Designing a minibinder against TeaD

The target was TeaD, a TRAP-T-associated universal stress protein from Methanobrevibacter.

Target sequence: MYNKILLPTDGSEFAEKAEKHALFIAEASGAEIIALSVVETSFSIGLPSDDTIFHINQLLKKESEKNLQRVEKIREEANSNVKMTLKVDEGSPAEVILDNITKENIDLVIMGSSGKSGFDKFIMGSVAEKVVKAAKCSVLLAQ

Starting binder sequence: PPYEERLPRAIREAERRFRENPDVESEPVQLSEDVVLLARRKDNDGRDNIIFIVPDDEEAEEEQ

Folding the sequences together gives this model.
């Protein structure tokens, strides 16, 4: 049914729910999962120096790697044998996700409907909205 | 049946329905207690791309 699932993750509770759905679907269909963490670099305008920008990006990359390690830990705790590739990319999250859909031949994206919202459970995040509107594949939103 | 069986089954059922009924324009519809079909969209290659929502059962109960 599906062959390749993209799982964007930002370490949020919604991303964790999305992963559990992805494991069930991938197990049922024999699909592999690409877990993608995006280092958001759109804020670099106005920073004081190249050295400062470099160190901030390294810290963000470490946080991104921690998020992916947690994704792998969840797979292990579920005793899942799903093939999972962990990937870090840089850029604007929606654009990076859409680019990965094309480059990796993704046929299903599974993502949380909101990133780090704890105040309004009914808001679709701007990343999810952009992906839903532009993706050339099916999308599953986890609330 | 357990959720790990229900979710993939609901997704396969949605895809089967649209494959068998190509004329149906999609509107939001409750496919099962676990999955809401939101939209159906054909891409440039004529494939059906489906938007699914999986609700949060625990938060829904708390909010009423």
């Amino acid at each position: 049914m599906y062959n390749k699932i993209l799982l964007p993750t930002d370490g949020s509770e919604f991303a964790e729910k999305a992963e559990k759905h992805a494991l069930f679907i991938a197990e049922a269909s024999g699909a592999e999962i690409i877990a993608l963490s995006v280092v958001e670099t759109s804020f670099s305008i106005g920073l004081p120096s190249d050295d400062t920008i470099f160190h901030i990006n390294q810290l963000l990359k470490k946080e991104s790697e921690k998020n992916l390690q947690r994704v792998e830990k969840i797979r292990e705790e579920a005793n899942s044998n799903v093939k999972m590739t962990l990937k870090v990319d840089e850029g604007s999250p929606a654009e990076v996700i859409l680019d990965n859909i094309t480059k990796e031949n993704i046929d299903l994206v599974i993502m949380g409907s909101s990133g780090k919202s704890g105040f309004d459970k009914f808001i679709m995040g701007s990343v999810a909205e952009k992906v839903v509107k532009a993706a050339k594949c099916s999308v599953l939103l986890a609330q | 049946p357990p959720y790990e069986e229900r979710l993939p089954r609901a997704i396969r059922e949605a895809e089967r329905r649209f494959r068998e009924n190509p004329d149906v324009e999609s509107e939001p519809v409750q496919l099962s207690e676990d999955v809401v079909l939101l939209a159906r969209r054909k891409d440039n290659d004529g494939r059906d791309n489906i938007i699914f929502i999986v609700p949060d059962d625990e938060e829904a109960e708390e909010e009423q």

Every structure and outcome here was computed, so better and worse refer to predictions, not measured affinities.

1. In the E15L, N44D, E63Q variant, predicted recognition of TeaD was poorer than in the starting design, the first baseline. The binder's helical Glu15 had touched target Met1 and hydrogen-bonded to Tyr2, its loop residue Asn44 had grazed target Lys136, and its Glu63, on the second helix, had formed a salt bridge with target Lys121. Leucine cannot make that hydrogen bond and glutamine has no charge, but the variant had no reliable pose to show which change mattered.

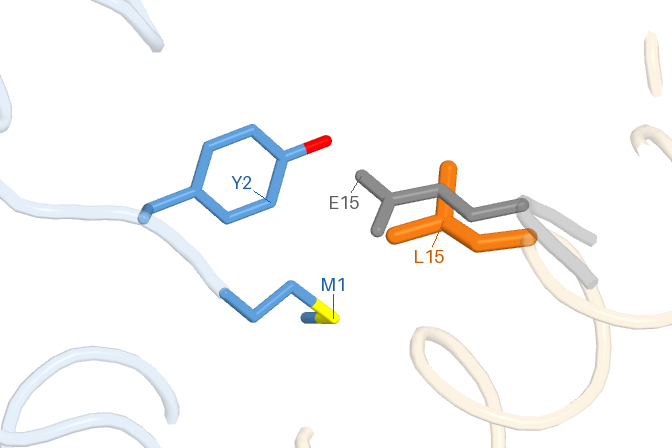
E15L laid onto the earlier design's pose near target Met1 and Tyr2, with the old side chain gray, the new one orange and target residues blue. Dashes in these pictures mark polar contacts in a single prediction; the discussion ignores those that don't recur across predictions.

2. Relative to the baseline, E4L, R12A and E63L together were predicted to bind worse. On the binder's first helix, Glu4 had rested against target Phe24 and Arg12 against target Met1. All three substitutions exchanged charged side chains for nonpolar ones, and with the resulting complex uncertain, none could be singled out.

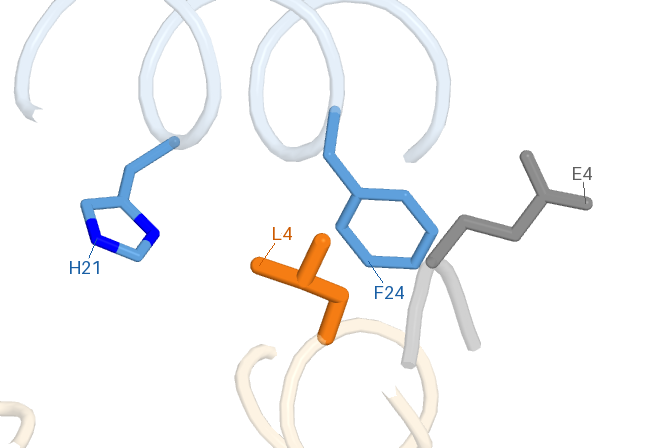
E4L beside target His21 and Phe24.

3. Next to the baseline, the N44E, N49V, E62Y variant bound about equally well in the prediction and was not kept. In a binder loop, Val49 met target Cys137 just as asparagine had, suggesting that this contact did not need an amide. Binder Glu44 and Tyr62 found no steady partners. New contacts from binder Ile11 to target Leu140 and binder Asp43 to target Lys136 brought no net gain.

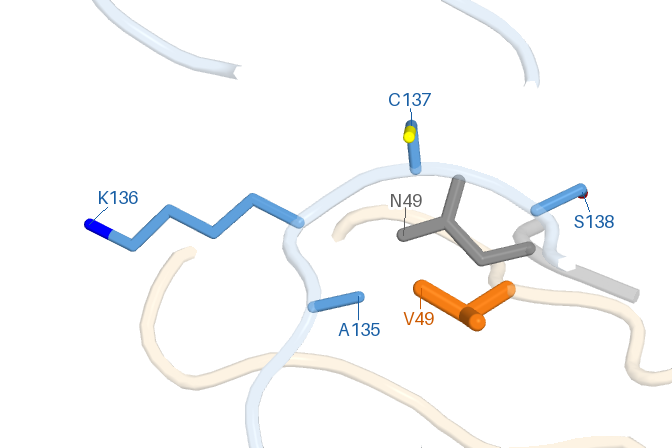
N49V with target Ala135, Lys136, Cys137 and Ser138.

4. For I11V, N49L and E59D, the model expected binding to fall. Binder Ile11 had nestled against target Met1, Tyr2 and Ile25, binder Asn49 against target Cys137, and binder Glu59 against target Lys121. Shorter side chains at 11 and 59 may have lost reach, or leucine may have fitted poorly at 49, but no dependable structure emerged to settle it.

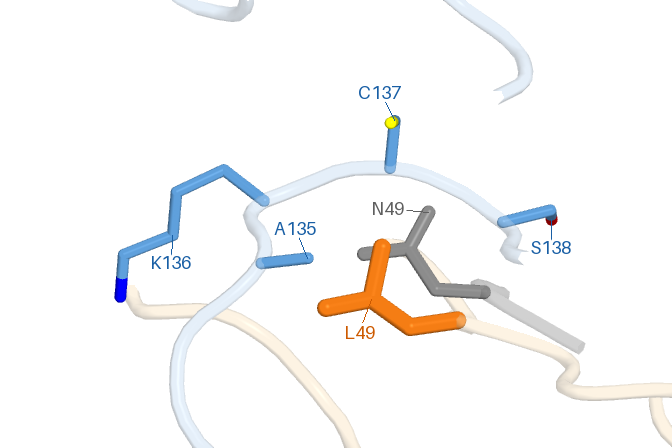
N49L with target Ala135, Lys136, Cys137 and Ser138.

5. When V24A was introduced into the binder, predicted binding improved, and this variant became the baseline. Neither valine nor the smaller alanine at this loop position made steady contact with TeaD, so the contacts did not explain the gain.

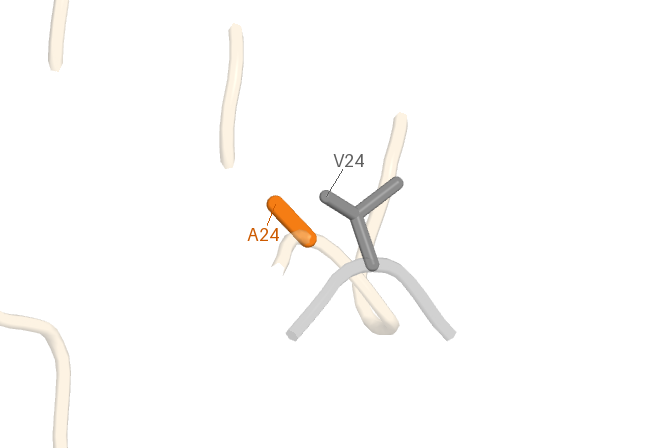
V24A, with no target residue close enough to draw.

6. N44R, I50V and I53V, placed in the baseline, shifted predicted binding favorably, and all were carried forward. On the binder's third strand, Val50 kept the backbone hydrogen bonds to target Ser138 and Val139, as suits another strand-friendly, beta-branched residue. Binder Val53 still touched target Gln143 but no longer Leu141, and binder Arg44 had no steady partner. Binder Glu15 also let go of target Tyr2, and binder Arg41 of target Ala135. These losses offered no clear reason for the improvement.

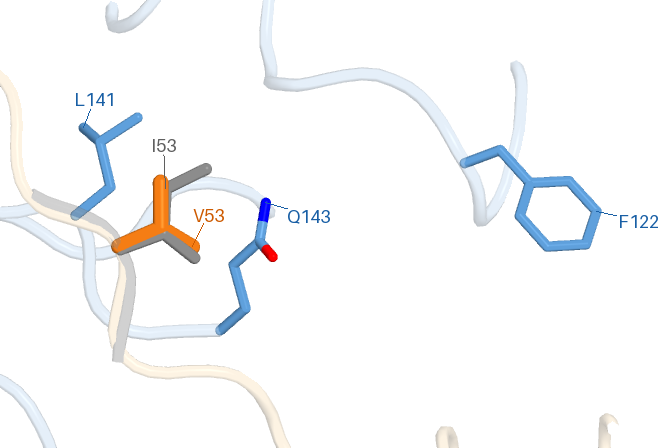
I53V among target Phe122, Leu141 and Gln143.

7. In the E4A, R12K, I51M variant, predicted recognition was far poorer than in the baseline. Ile51, on the binder's third strand, had lain against target Val132 and Val139, a nonpolar patch that flexible methionine may suit less well. However, the binder side chains touching target Phe24 and Met1 changed too, and the binder could not be placed with confidence.

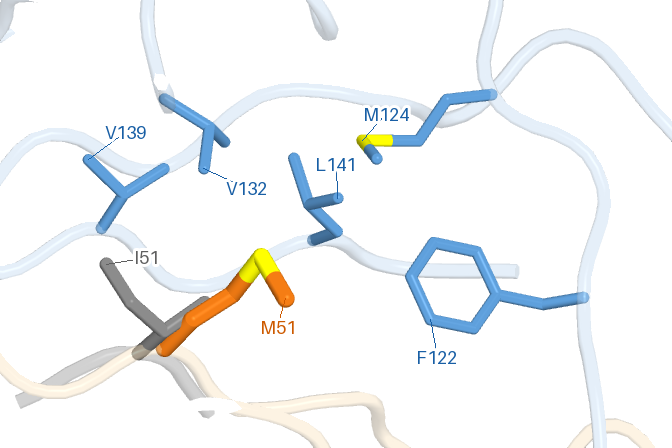
I51M with target Phe122, Met124, Val132, Val139 and Leu141.

8. Relative to the baseline, the R41W, V50I, F52Y variant was expected to bind far worse, and its pose was unresolved. Arg41, on the binder's second strand, had hydrogen-bonded to the backbone of target Val132. Binder Phe52 had paired its backbone with target Val139 and Leu141 while its ring covered Leu140. Since V50I only restored the starting residue, the bulky tryptophan and the tyrosine hydroxyl were likelier suspects.

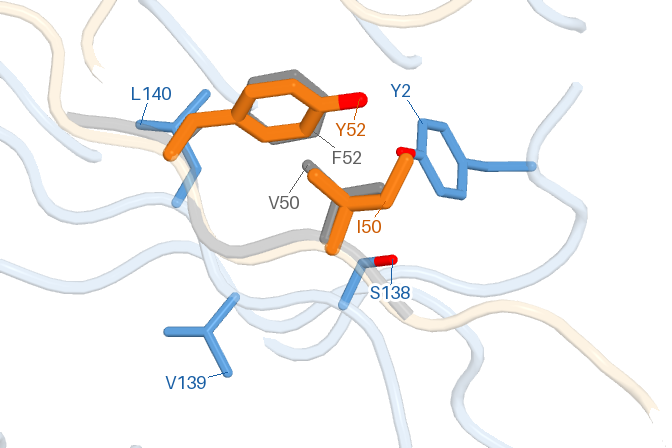
F52Y and V50I alongside target Tyr2, Ser138, Val139 and Leu140.

9. Next to the baseline, the L7Y variant bound far worse in the model. Leu7, on the binder's first helix, had fitted against His21 and Ile25 of a target helix. This substitution alone left no trustworthy pose, suggesting that the spot could not accommodate a larger ring with a polar tip.

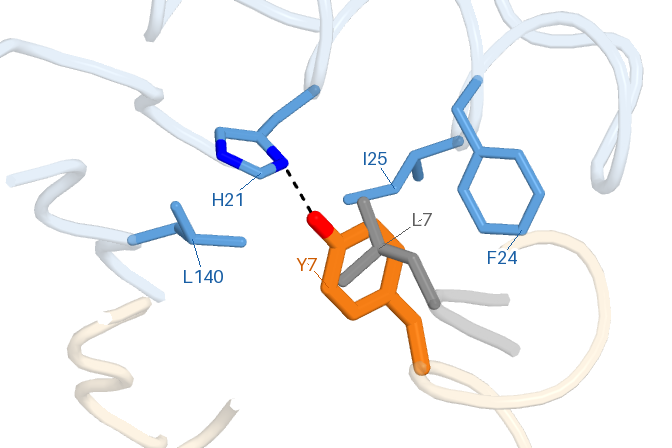
L7Y facing target His21, Phe24, Ile25 and Leu140.

10. For L7R, R41I and F52N, the model expected binding to fall sharply and found no convincing arrangement. Charged or polar groups replaced the binder's nonpolar contacts with target Ile25 and Leu140, and isoleucine's side chain could not hydrogen-bond to target Val132. Any of these could have contributed.

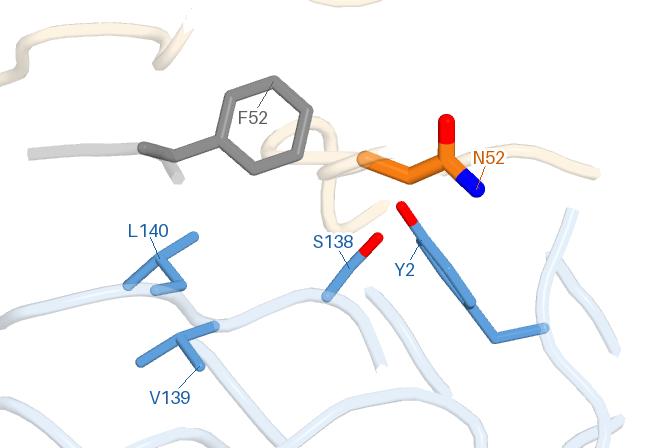
F52N laid onto the earlier design's pose, with target Tyr2, Ser138, Val139 and Leu140.

11. When Y3F, L7A and V54L were introduced, predicted binding weakened greatly. All three original binder residues had touched target His21, with Tyr3 also hydrogen-bonding to it. Phenylalanine lacks tyrosine's hydroxyl, alanine fills less space than leucine, and leucine is bulkier than valine. The fit around that histidine may have suffered, though the pose was too uncertain to tell.

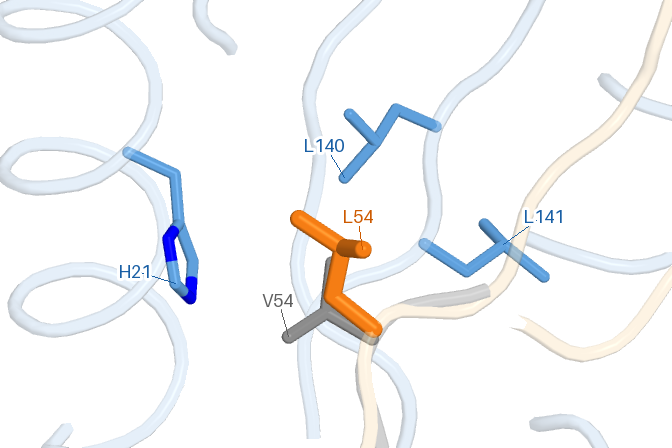
V54L near target His21, Leu140 and Leu141.

12. R41E, placed in the baseline, caused a large unfavorable shift in predicted binding and left no reliable complex. Arginine had donated a hydrogen bond to the backbone of target Val132, near the end of a helix. Exposed carbonyl oxygens at such ends generally favor positive neighbors, so a negative glutamate was plausibly repelled.

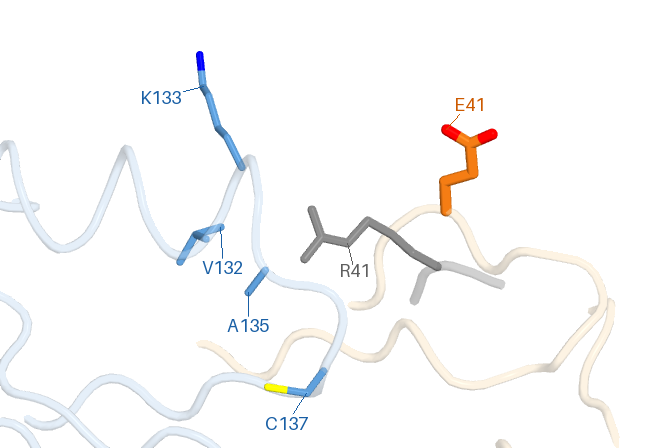
R41E with target Val132, Lys133, Ala135 and Cys137.

13. In the I11M variant, predicted recognition was poorer than in the baseline. Binder Ile11 had touched target Ile25, whereas methionine also reached target Tyr2, Leu108 and Leu140, and binder Arg41 regained its bond to the backbone of target Ala135. The added contacts did not explain the decline. Perhaps holding a flexible methionine in place cost more than they returned.

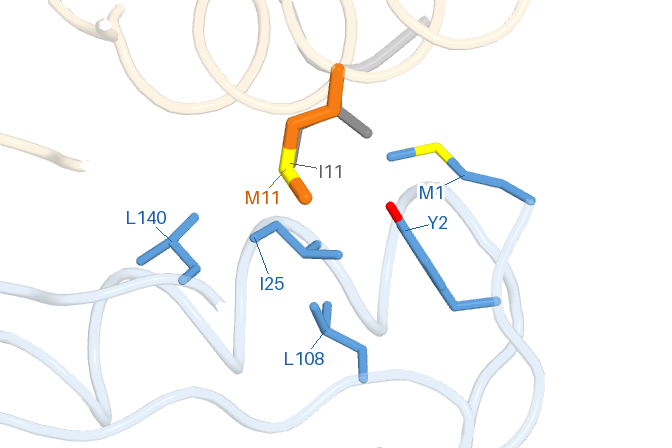
I11M among target Met1, Tyr2, Ile25, Leu108 and Leu140.

14. Relative to the baseline, R41A, F52A and D56N together were predicted to bind far worse, with no settled pose. They removed the binder's hydrogen-bond donor to target Val132, its ring against target Leu140 and the charge that had paired with target Lys17. The cost could not be divided among these losses.

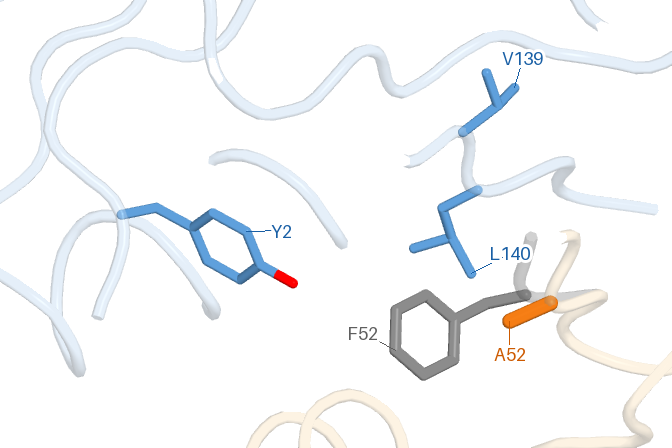
F52A beside target Tyr2, Val139 and Leu140.

15. Next to the baseline, the L7Q variant was computed to bind far worse and could not be positioned reliably. Glutamine is close to leucine in size but would bring a polar amide to target His21 and Ile25. Alongside the tyrosine, arginine and alanine variants, this suggested that binder position 7 needed both leucine's shape and its nonpolar character.

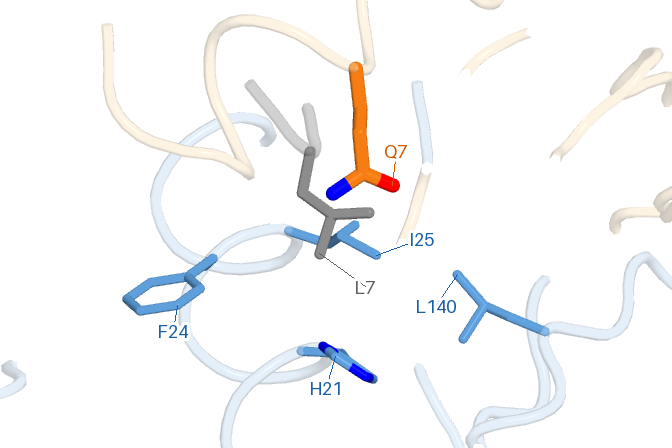
L7Q laid onto the earlier design's pose, with target His21, Phe24, Ile25 and Leu140.

16. For E4A, I11F and F52L, the model expected binding to fall steeply. The binder gained a ring beside target Ile25, lost one over target Leu140 and had less reach toward target Phe24. Crowding in one place and gaps in others were plausible, but there was no firm structure to check.

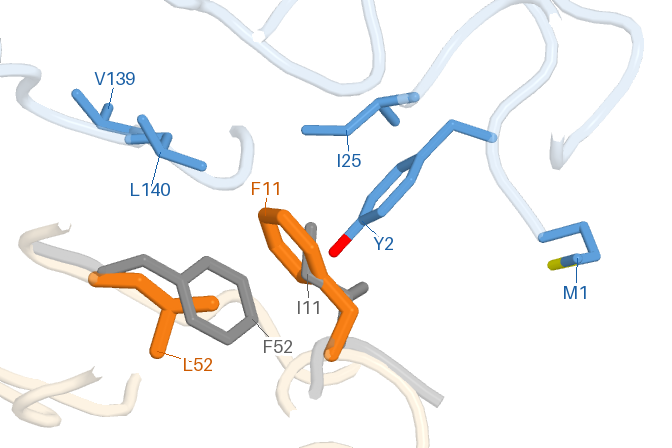
F52L and I11F with target Met1, Tyr2, Ile25, Val139 and Leu140.

17. When V54N was introduced, predicted binding became much weaker and the pose uncertain. Binder Val54 had sat against target His21 and Leu140 while its backbone paired with target Leu141 and Gln143. Asparagine is polar and less suited to strands. Since the variant containing V54L also fared badly, a compact, beta-branched shape may have mattered as well as hydrophobicity.

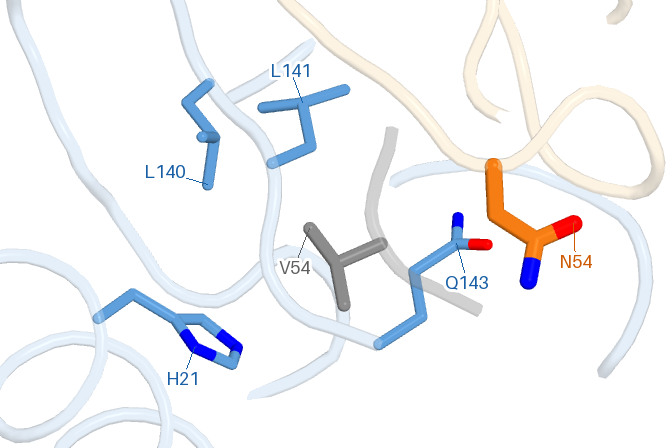
V54N laid onto the earlier design's pose, with target His21, Leu140, Leu141 and Gln143.

18. P55M, placed in the baseline, shifted predicted binding favorably and was kept. Both residues only brushed target Gln143, so removing proline may have helped by relaxing the binder's third strand. Elsewhere, binder Glu4, Glu5 and Glu15 gained contacts with target His21, Phe24 and Tyr2, respectively. Binder Tyr3 lost its hydrogen bond to target His21 and its contact with Phe24, and binder Arg41 lost its bond to target Val132, which was evidently dispensable here.

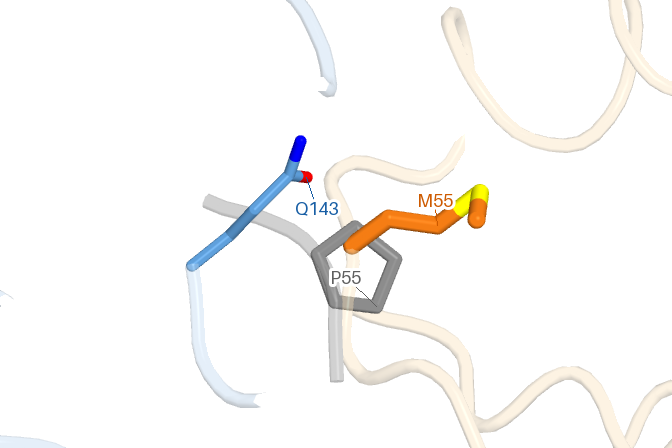
P55M near target Gln143.

19. In the E4L, V53I, E63L variant, predicted recognition improved over the baseline, and all three substitutions were kept. Binder Leu4 added target Lys20 to its contacts with His21 and Phe24, a surface of rings and aliphatic carbons suited to leucine. The restored binder Ile53 met target Phe122 instead of Leu141, and binder Leu63 grazed the same ring. Binder Tyr3 regained its hydrogen bond to target His21, and the backbone of binder Asp56 bonded to target Gln143. E4L and E63L had also appeared in variant 2, so either R12A hurt there or the surrounding sequence mattered.

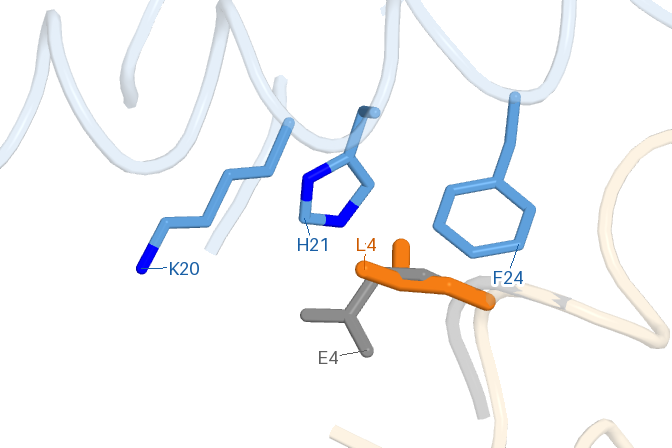
E4L with target Lys20, His21 and Phe24.

Variant 19 was the best overall and was predicted to bind far better than the start. It carried E4L, V24A, N44R, I50V, P55M and E63L.

Final binder sequence: PPYLERLPRAIREAERRFRENPDAESEPVQLSEDVVLLARRKDRDGRDNVIFIVMDDEEAEELQ

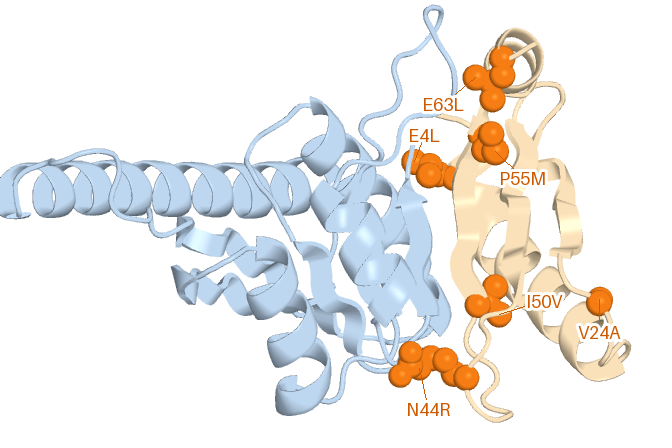
The whole final complex, with the target pale blue, the binder pale orange and side chains that differ from the start as orange spheres.

The predictions favored a binder that paired a strand with TeaD's Ser138 to Gln143 stretch. Binder positions 50, 52, 54 and 56 supplied the backbone hydrogen bonds, and nonpolar side chains supplied the packing: Ile51 on target Val132, aromatic Phe52 on target Leu140, and Ile53 and Met55 on target Phe122. Compact valine was preferred at 54, and methionine over proline at 55.

They also favored a nonpolar helix face, made of binder Leu4, Leu7, Pro8 and Ile11, against the target helix spanning Lys20 to Ala28. At its edges, binder Tyr3 and Glu15 hydrogen-bonded to target His21 and Tyr2. A positive side chain appeared to suit the backbone of target Val132 and Ala135, a role filled by binder Arg41 at first and Lys42 in the end.

The clearest things to avoid, each isolated by a single substitution, were tyrosine or glutamine at binder position 7, glutamate at 41, asparagine at 54 and, less severely, methionine at 11. Every variant replacing binder Ile51 or Phe52 was also predicted to bind far worse, though always with other substitutions present.